# Nanobody swaps against a Peptostreptococcus phage head closure protein

The target is a phage head closure protein from Peptostreptococcus, or possibly one domain of it.

Target sequence: MKPNKKTSEELNSGLLEYGVKKTVRDEKKAVIGNRFVRLGFLKYKIKYFKHEDFTNYFGLETRVDLKIKVYKVKDLKMTQLIRIDNAYFDIVKMDDDLTGRFTYLYLQKRGGLDD

Starting nanobody, numbered sequentially along the chain: EVQLVESGGGLVQPGGSLRLSCAASGRLSSFKIVAWYRQAPGKGRELVAGILVGDIKHYADSVKGRFTISRDNAKNTLYLQMNSLRPEDTAVYYCAAAYSNLGDGDDLNGLEVDYWGQGTLVTVSS

Predicted starting complex, target first:
């Protein structure tokens, strides 16, 4: 099969989780930490940056660590966190592709769940 | 400048295993991407596996489940564990490092690599 979706367009880099951070408290309501509450999973494909990404979006002042492509879903929002393996990322920008079927996510790595 | 030196290649029977090592003269943690590529005779160089920001690992479909990329930042060494080797895995394997994930295509095969190793030959044959 030569029209090969799996090598060019398939989202084959892995499975990410998207979700929110929630405060964890002990029985006395004291904050003891934070946890990640998963809202969903998405297949993703790692993309590399084009020089135009920096010219058009960021001007090199905003740190962006990773660019990925996912299927577009309505419940994914800029305010949520992305987890890939054991790393957490903030979403710096979301851009839909021209077809409206996919979304590019521009991610910045967090040190963890604590702000 | 960083130098990358691969080792661990050799001749192995189908179904066998090899572990490749790549010693870096600089700090591996300084790179956004460290990766293994390979080039079979008469073919272009292709990505095998990479470690990206956040220790995210990416594998070519042809090696998923058989190969494992890892690194030891204290030793500045990148590894590729290759199990269940097949004749089509025969290639020169290259260590690569990049300060950015800039490129001109849709995947890591188009990555702008800053440093390449010299390569180590892996031959899988009976």
């Amino acid at each position: 099969m030569k029209p090969n979706k799996k090598t060019s367009e398939e989202l084959n880099s892995g499975l990410l989780e998207y979700g929110v951070k929630k405060t964890v408290r002990d029985e006395k309501k004291a904050v003891i930490g934070n946890r990640f509450v998963r809202l969903g999973f998405l297949k993703y494909k790692i993309k590399y940056f084009k020089h135009e990404d920096f010219t058009n979006y960021f001007g090199l002042e905003t740190r962006v660590d990773l660019k990925i492509k996912v299927y577009k879903v309505k419940d994914l929002k800029m305010t949520q966190l992305i987890r890939i393996d054991n790393a957490y990322f903030d979403i710096v920008k979301m851009d839909d592709d021209l077809t409206g079927r996919f979304t590019y996510l521009y991610l910045q790595k967090r040190g963890g769940l604590d702000d | 400048e960083v130098q990358l030196v691969e080792s661990g290649g050799g001749l192995v029977q189908p179904g066998g295993s090899l572990r490749l090592s790549c010693a870096a003269s600089g700090r591996l943690s300084s790179f956004k991407i460290v990766a293994w590529y390979r080039q079979a005779p008469g073919k272009g160089r292709e990505l095998v596996a990479g470690i990206l920001v956040g220790d995210i690992k990416h594998y070519a479909d042809s090696v998923k489940g058989r190969f494992t990329i890892s690194r030891d930042n204290a030793k500045n060494t990148l590894y590729l564990q290759m199990n269940s080797l097949r004749p089509e895995d025969t290639a020169v394997y290259y260590c690569a490092a990049a300060y950015s994930n800039l490129g001109d295509g849709d995947d890591l095969n188009g990555l702008e690599v800053d440093y390449w190793g010299q390569g180590t030959l892996v031959t899988v044959s009976s």

The structures and binding effects below may be plausible, but all are computed rather than measured.

## 1. G103I, D104Y and G105Y

Together, G103I, D104Y and G105Y are expected to hurt. In the starting CDR3, G103 forms a backbone hydrogen bond with the target's F49, and D104 with its Y48. The variant cannot be placed reliably, perhaps because bulky side chains disturb a loop shape that relies on glycine.

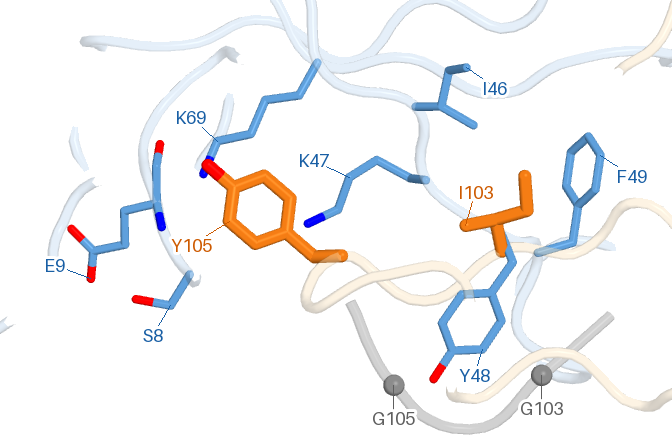
G105Y and G103I, overlaid on the earlier pose, with old side chains gray, new ones orange and target residues including K47, Y48 and F49 blue. Here and below, any dashes link polar atoms that lie close in one sampled model; the description keeps to bonds found in a majority of the models.

## 2. G105L and D107Y

With G105L and D107Y, predicted binding is weaker than for the starting design. Both original CDR3 residues graze the target's Y48, and G105 also its K50. The variant's position is too uncertain for contacts to explain the loss.

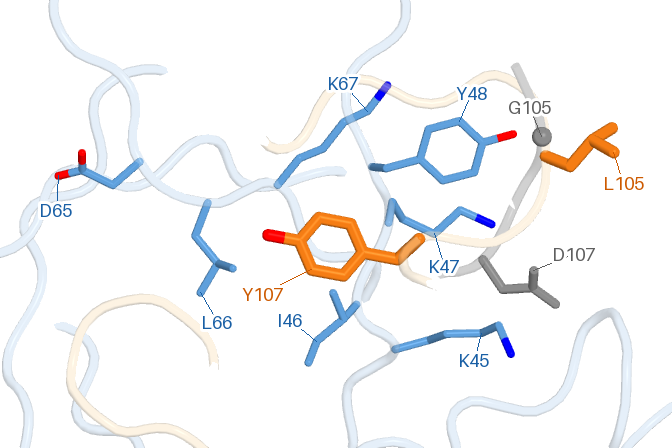
D107Y and G105L, overlaid on the earlier pose near target I46, K47 and Y48.

## 3. H58D

H58D is expected to help and is carried forward. In CDR2, histidine rests against the target's S13 and I46. Aspartate keeps the I46 contact and adds a hydrogen bond to target Y48, while the binder's L52 gains packing against that ring. A small hydrogen-bond acceptor seems to suit this spot, although the binder's D106 loses its bond to target K47.

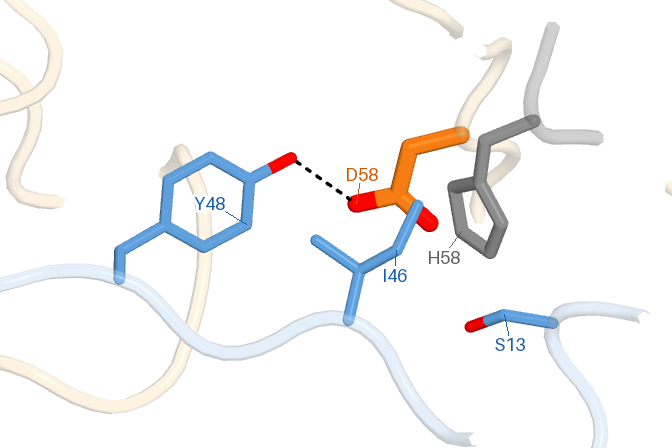
H58D with target S13, I46 and Y48.

## 4. L102H, G103Q and D107T

The CDR3 variant with L102H, G103Q and D107T is expected to be a weaker binder than the best design so far. Histidine retains leucine's contacts with target F49 and F54 but not H51. Glutamine adds packing against target Y48, which position 107 still only brushes. Elsewhere, the binder's K32 loses a salt bridge to target D65, and its E112 a hydrogen bond to target H51. These losses may outweigh the gain, but no single swap can be blamed.

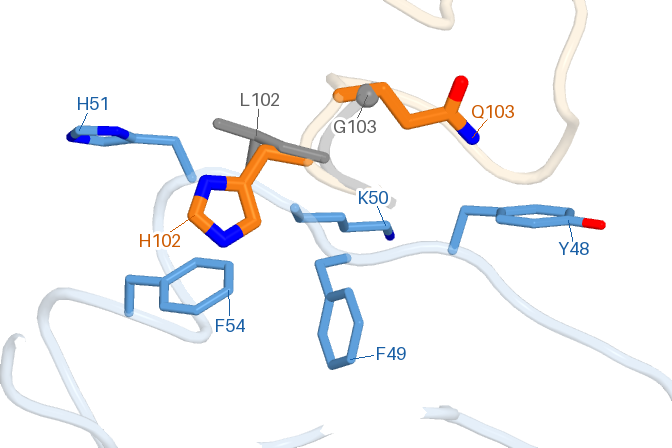
L102H and G103Q with target Y48, F49, H51 and F54.

## 5. I56V and N101L

Predicted binding is stronger with I56V and N101L, and both are kept. In CDR2, valine still meets the target's I84 and F89 but no longer I46. In CDR3, leucine gives up asparagine's hydrogen bond to the target's D65 backbone and lies against Y48 and L66 as well as F49. Broader hydrophobic contact may explain the gain, though neither swap is tested alone. The binder's D58 also switches its hydrogen bond from target Y48 to S13.

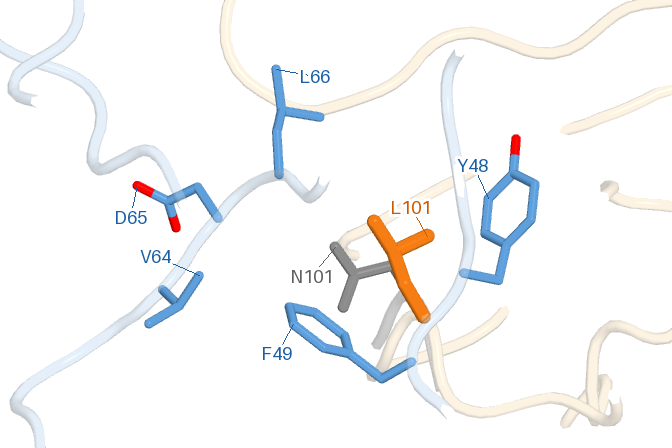
N101L with target Y48, F49, D65 and L66.

## 6. L102G

L102G is expected to hurt and is set aside. This CDR3 leucine lies against the target's F49, K50, H51 and F54, whereas glycine only skims the phenylalanines. Lost side-chain packing is the likely cost in this version of the loop.

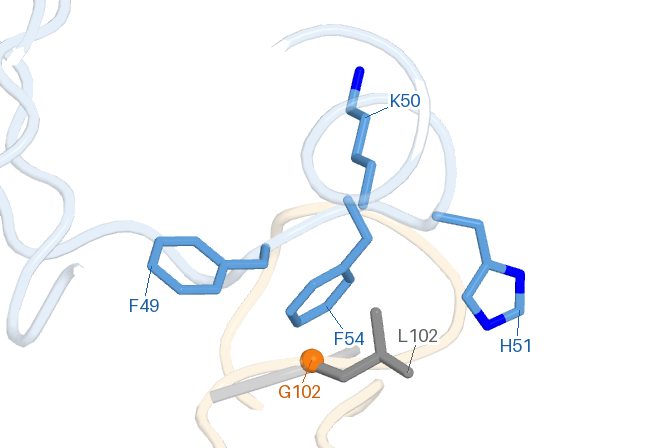
L102G with target F49, K50, H51 and F54.

## 7. D107I

D107I leaves predicted binding about the same, so aspartate stays. It makes only glancing contact from CDR3 with the target's Y48, and isoleucine finds no lasting partner.

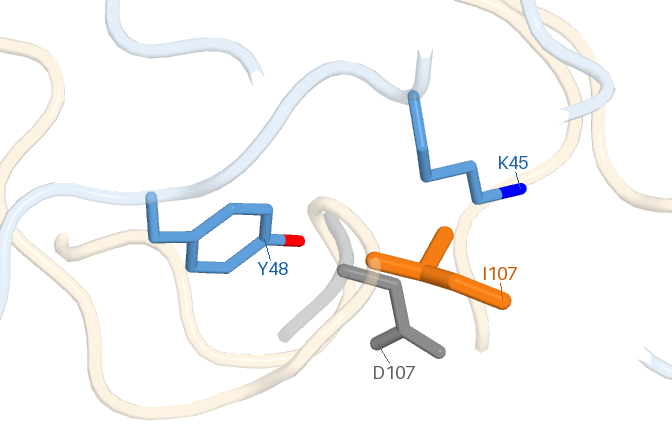
D107I with target K45 and Y48.

## 8. K57T

K57T is expected to make little difference and is not adopted. The CDR2 lysine just reaches the target's S13 and I46, and threonine only S13, suggesting that neither contributes much.

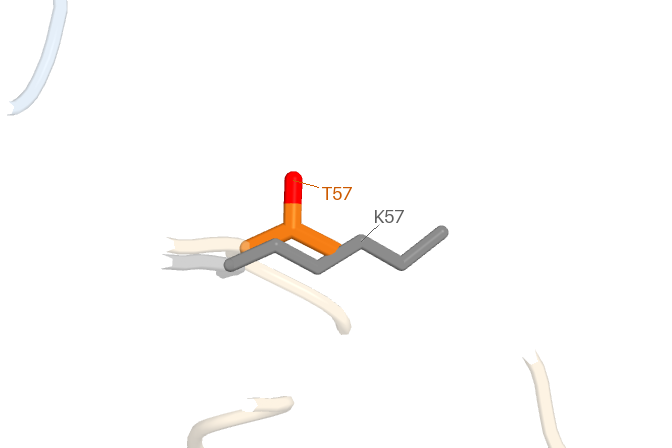
K57T, with no target residue near enough to draw.

## 9. D58G

D58G is expected to hurt badly. Aspartate hydrogen-bonds to the target's S13 and sits against I46, while glycine does neither. This CDR2 side chain appears to be an anchor, and it stays.

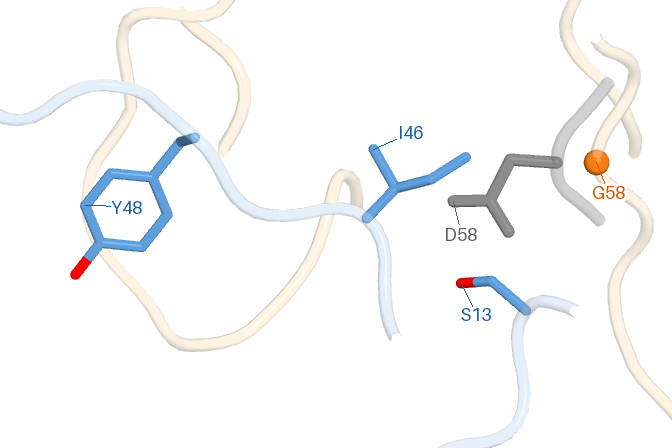
D58G with target S13, I46 and Y48.

## 10. I33L, L102G and D107I

Combining I33L, L102G and D107I gives stronger predicted binding and a new best design so far. G102 sheds leucine's packing but takes over from L101 the backbone hydrogen bond to target F49. I107 now presses against target Y48, which the binder's L52 and D58 also engage again.

Neither CDR3 swap helps alone, so glycine may let the loop settle where isoleucine can reach the ring. Position 33, in CDR1, has no stable target contact before or after, but an indirect role remains possible.

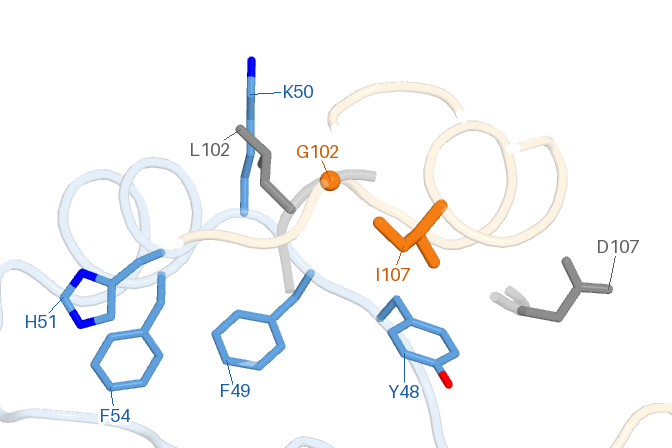
L102G and D107I with target Y48, F49, H51 and F54.

## 11. G103L

The G103L variant is expected to be a weaker binder and is dropped. Both residues only brush the target's Y48, F49 and K50, so contacts do not explain the result. CDR3 may need glycine's flexibility here.

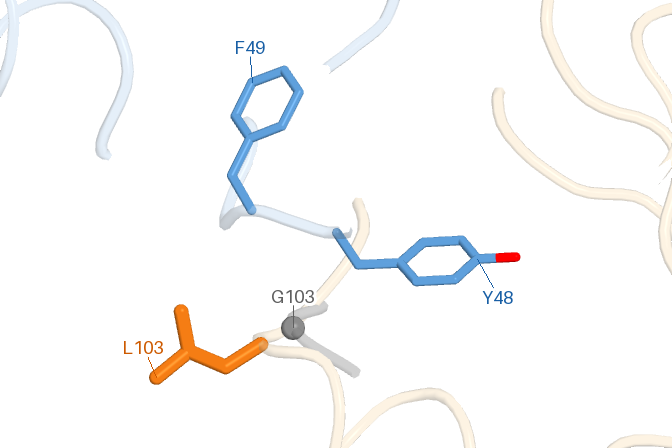
G103L with target Y48 and F49.

## 12. V53T, G54R and G102Q

Predicted binding is far weaker with V53T, G54R and G102Q. In CDR2, threonine stays against the target's D65 but trades valine's packing on K109 for a backbone hydrogen bond. Arginine brings a positive charge close to that same lysine. In CDR3, glutamine exchanges the backbone bond with target F49 for packing and a bond to the target's V64 backbone, while the binder's D104 loses its links to target K47 and Y48. Repulsion and a shifted loop may both matter, despite a new salt bridge from binder D55 to target K109.

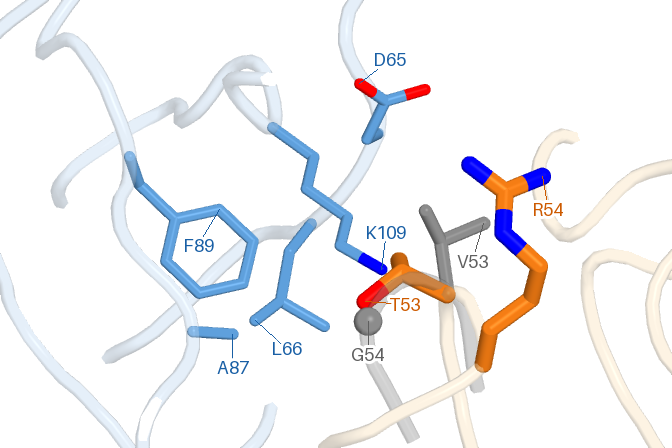
V53T and G54R with target D65, A87, F89 and K109.

## 13. V56T

V56T is expected to hurt greatly. This CDR2 valine nestles among the target's I46, L66, I84 and F89. Threonine is similar in size, so the likely problem is burying its hydroxyl in a hydrophobic patch, though the variant yields no dependable structure of the complex to check.

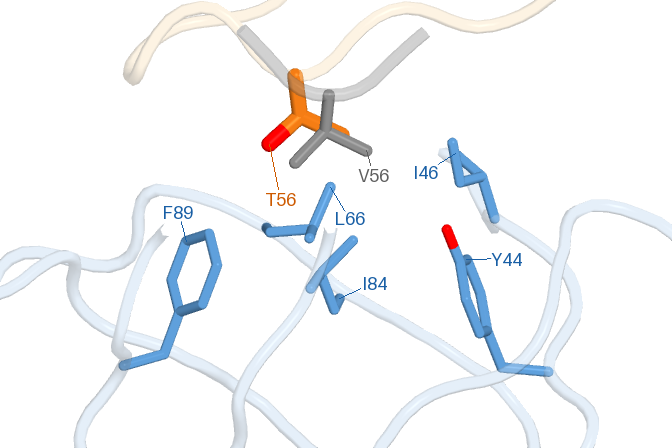
V56T with target I46, L66, I84 and F89.

## 14. G105D

G105D is expected to help and joins the best design so far. Neither residue at this CDR3 position touches the target consistently, leaving the gain unexplained by contacts. Longer-range attraction to the target's lysines is one possibility.

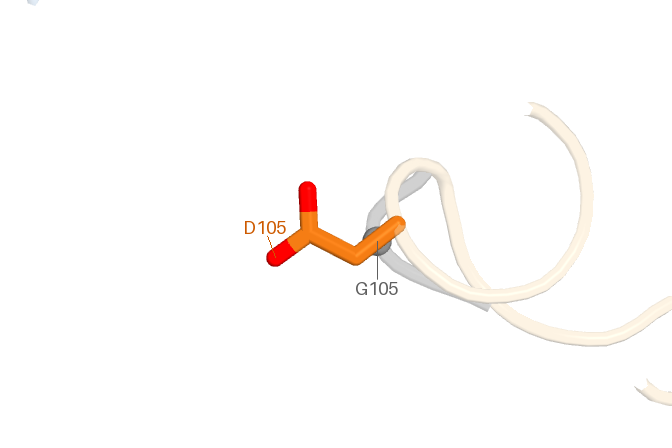
G105D, with no target residue within drawing range.

## 15. V53H and G54L

With V53H and G54L, the nanobody is expected to be a much weaker binder. V53 fits against the target's D65 and K109, and G54 skirts its A87, F89 and K109. Larger residues may crowd this part of CDR2, but the variant has no trustworthy placement.

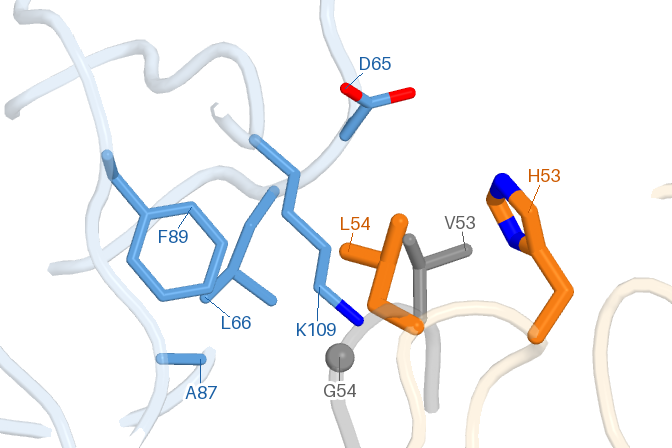
G54L and V53H with target D65, A87, F89 and K109.

## 16. D55G, L101N and I107D

D55G, L101N and I107D make predicted binding much weaker. Position 55 in CDR2 has little target contact either way. In CDR3, asparagine makes more contact than leucine now does, bonding to the backbones of target F49 and D65. However, position 107 lets go of target Y48, and binder D104 of target K47. The binder's L108 and D106 pick up those partners, apparently without compensating, and the three swaps' effects cannot be separated.

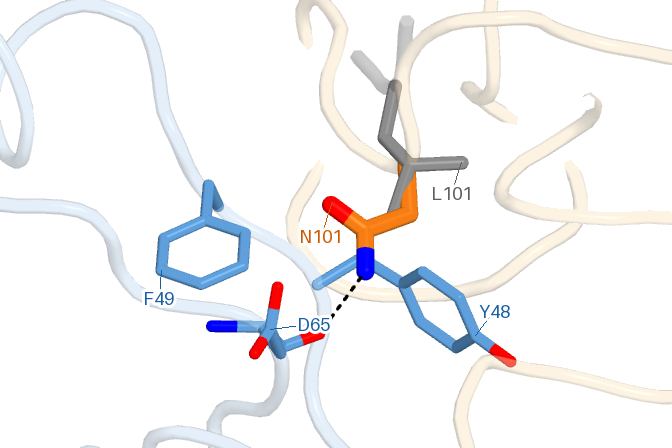
L101N with target Y48, F49 and D65.

## The final design

The best design overall comes from trial 14 and carries I33L, I56V, H58D, N101L, L102G, G105D and D107I. Its interface is modelled with confidence, and its predicted binding is far stronger than the starting nanobody's.

Final sequence: EVQLVESGGGLVQPGGSLRLSCAASGRLSSFKLVAWYRQAPGKGRELVAGILVGDVKDYADSVKGRFTISRDNAKNTLYLQMNSLRPEDTAVYYCAAAYSLGGDDDILNGLEVDYWGQGTLVTVSS

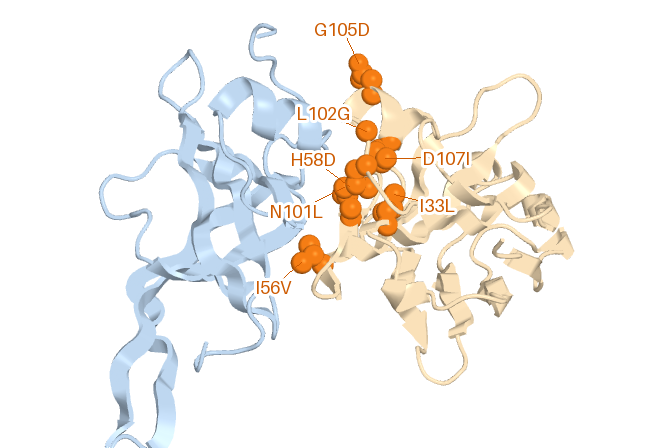
The final complex, with the target pale blue, the binder pale orange and side chains that differ from the start as orange spheres.

## What this target wants from a binder

The predictions favor a compact, largely hydrophobic CDR2. L52 and V56 cover the target's patch around I46 and L66, V53 meets its D65 and K109, and D58 supplies a short acceptor for its Y48.

In CDR3, they favor G102 bonding to the target's F49 backbone together with a hydrophobic I107 against its Y48, a pairing seen only alongside I33L. Acidic side chains meet the target's lysines: binder D104 pairs with K47, and framework D61 with K45. The framework's D61 and K64 also hydrogen-bond to target N12.

The predictions argue against a polar residue at binder position 56, removing the side chain at 58, and adding bulk at 103. Large or positive residues at 53 and 54 also look unfavorable, though that evidence comes only from combined swaps.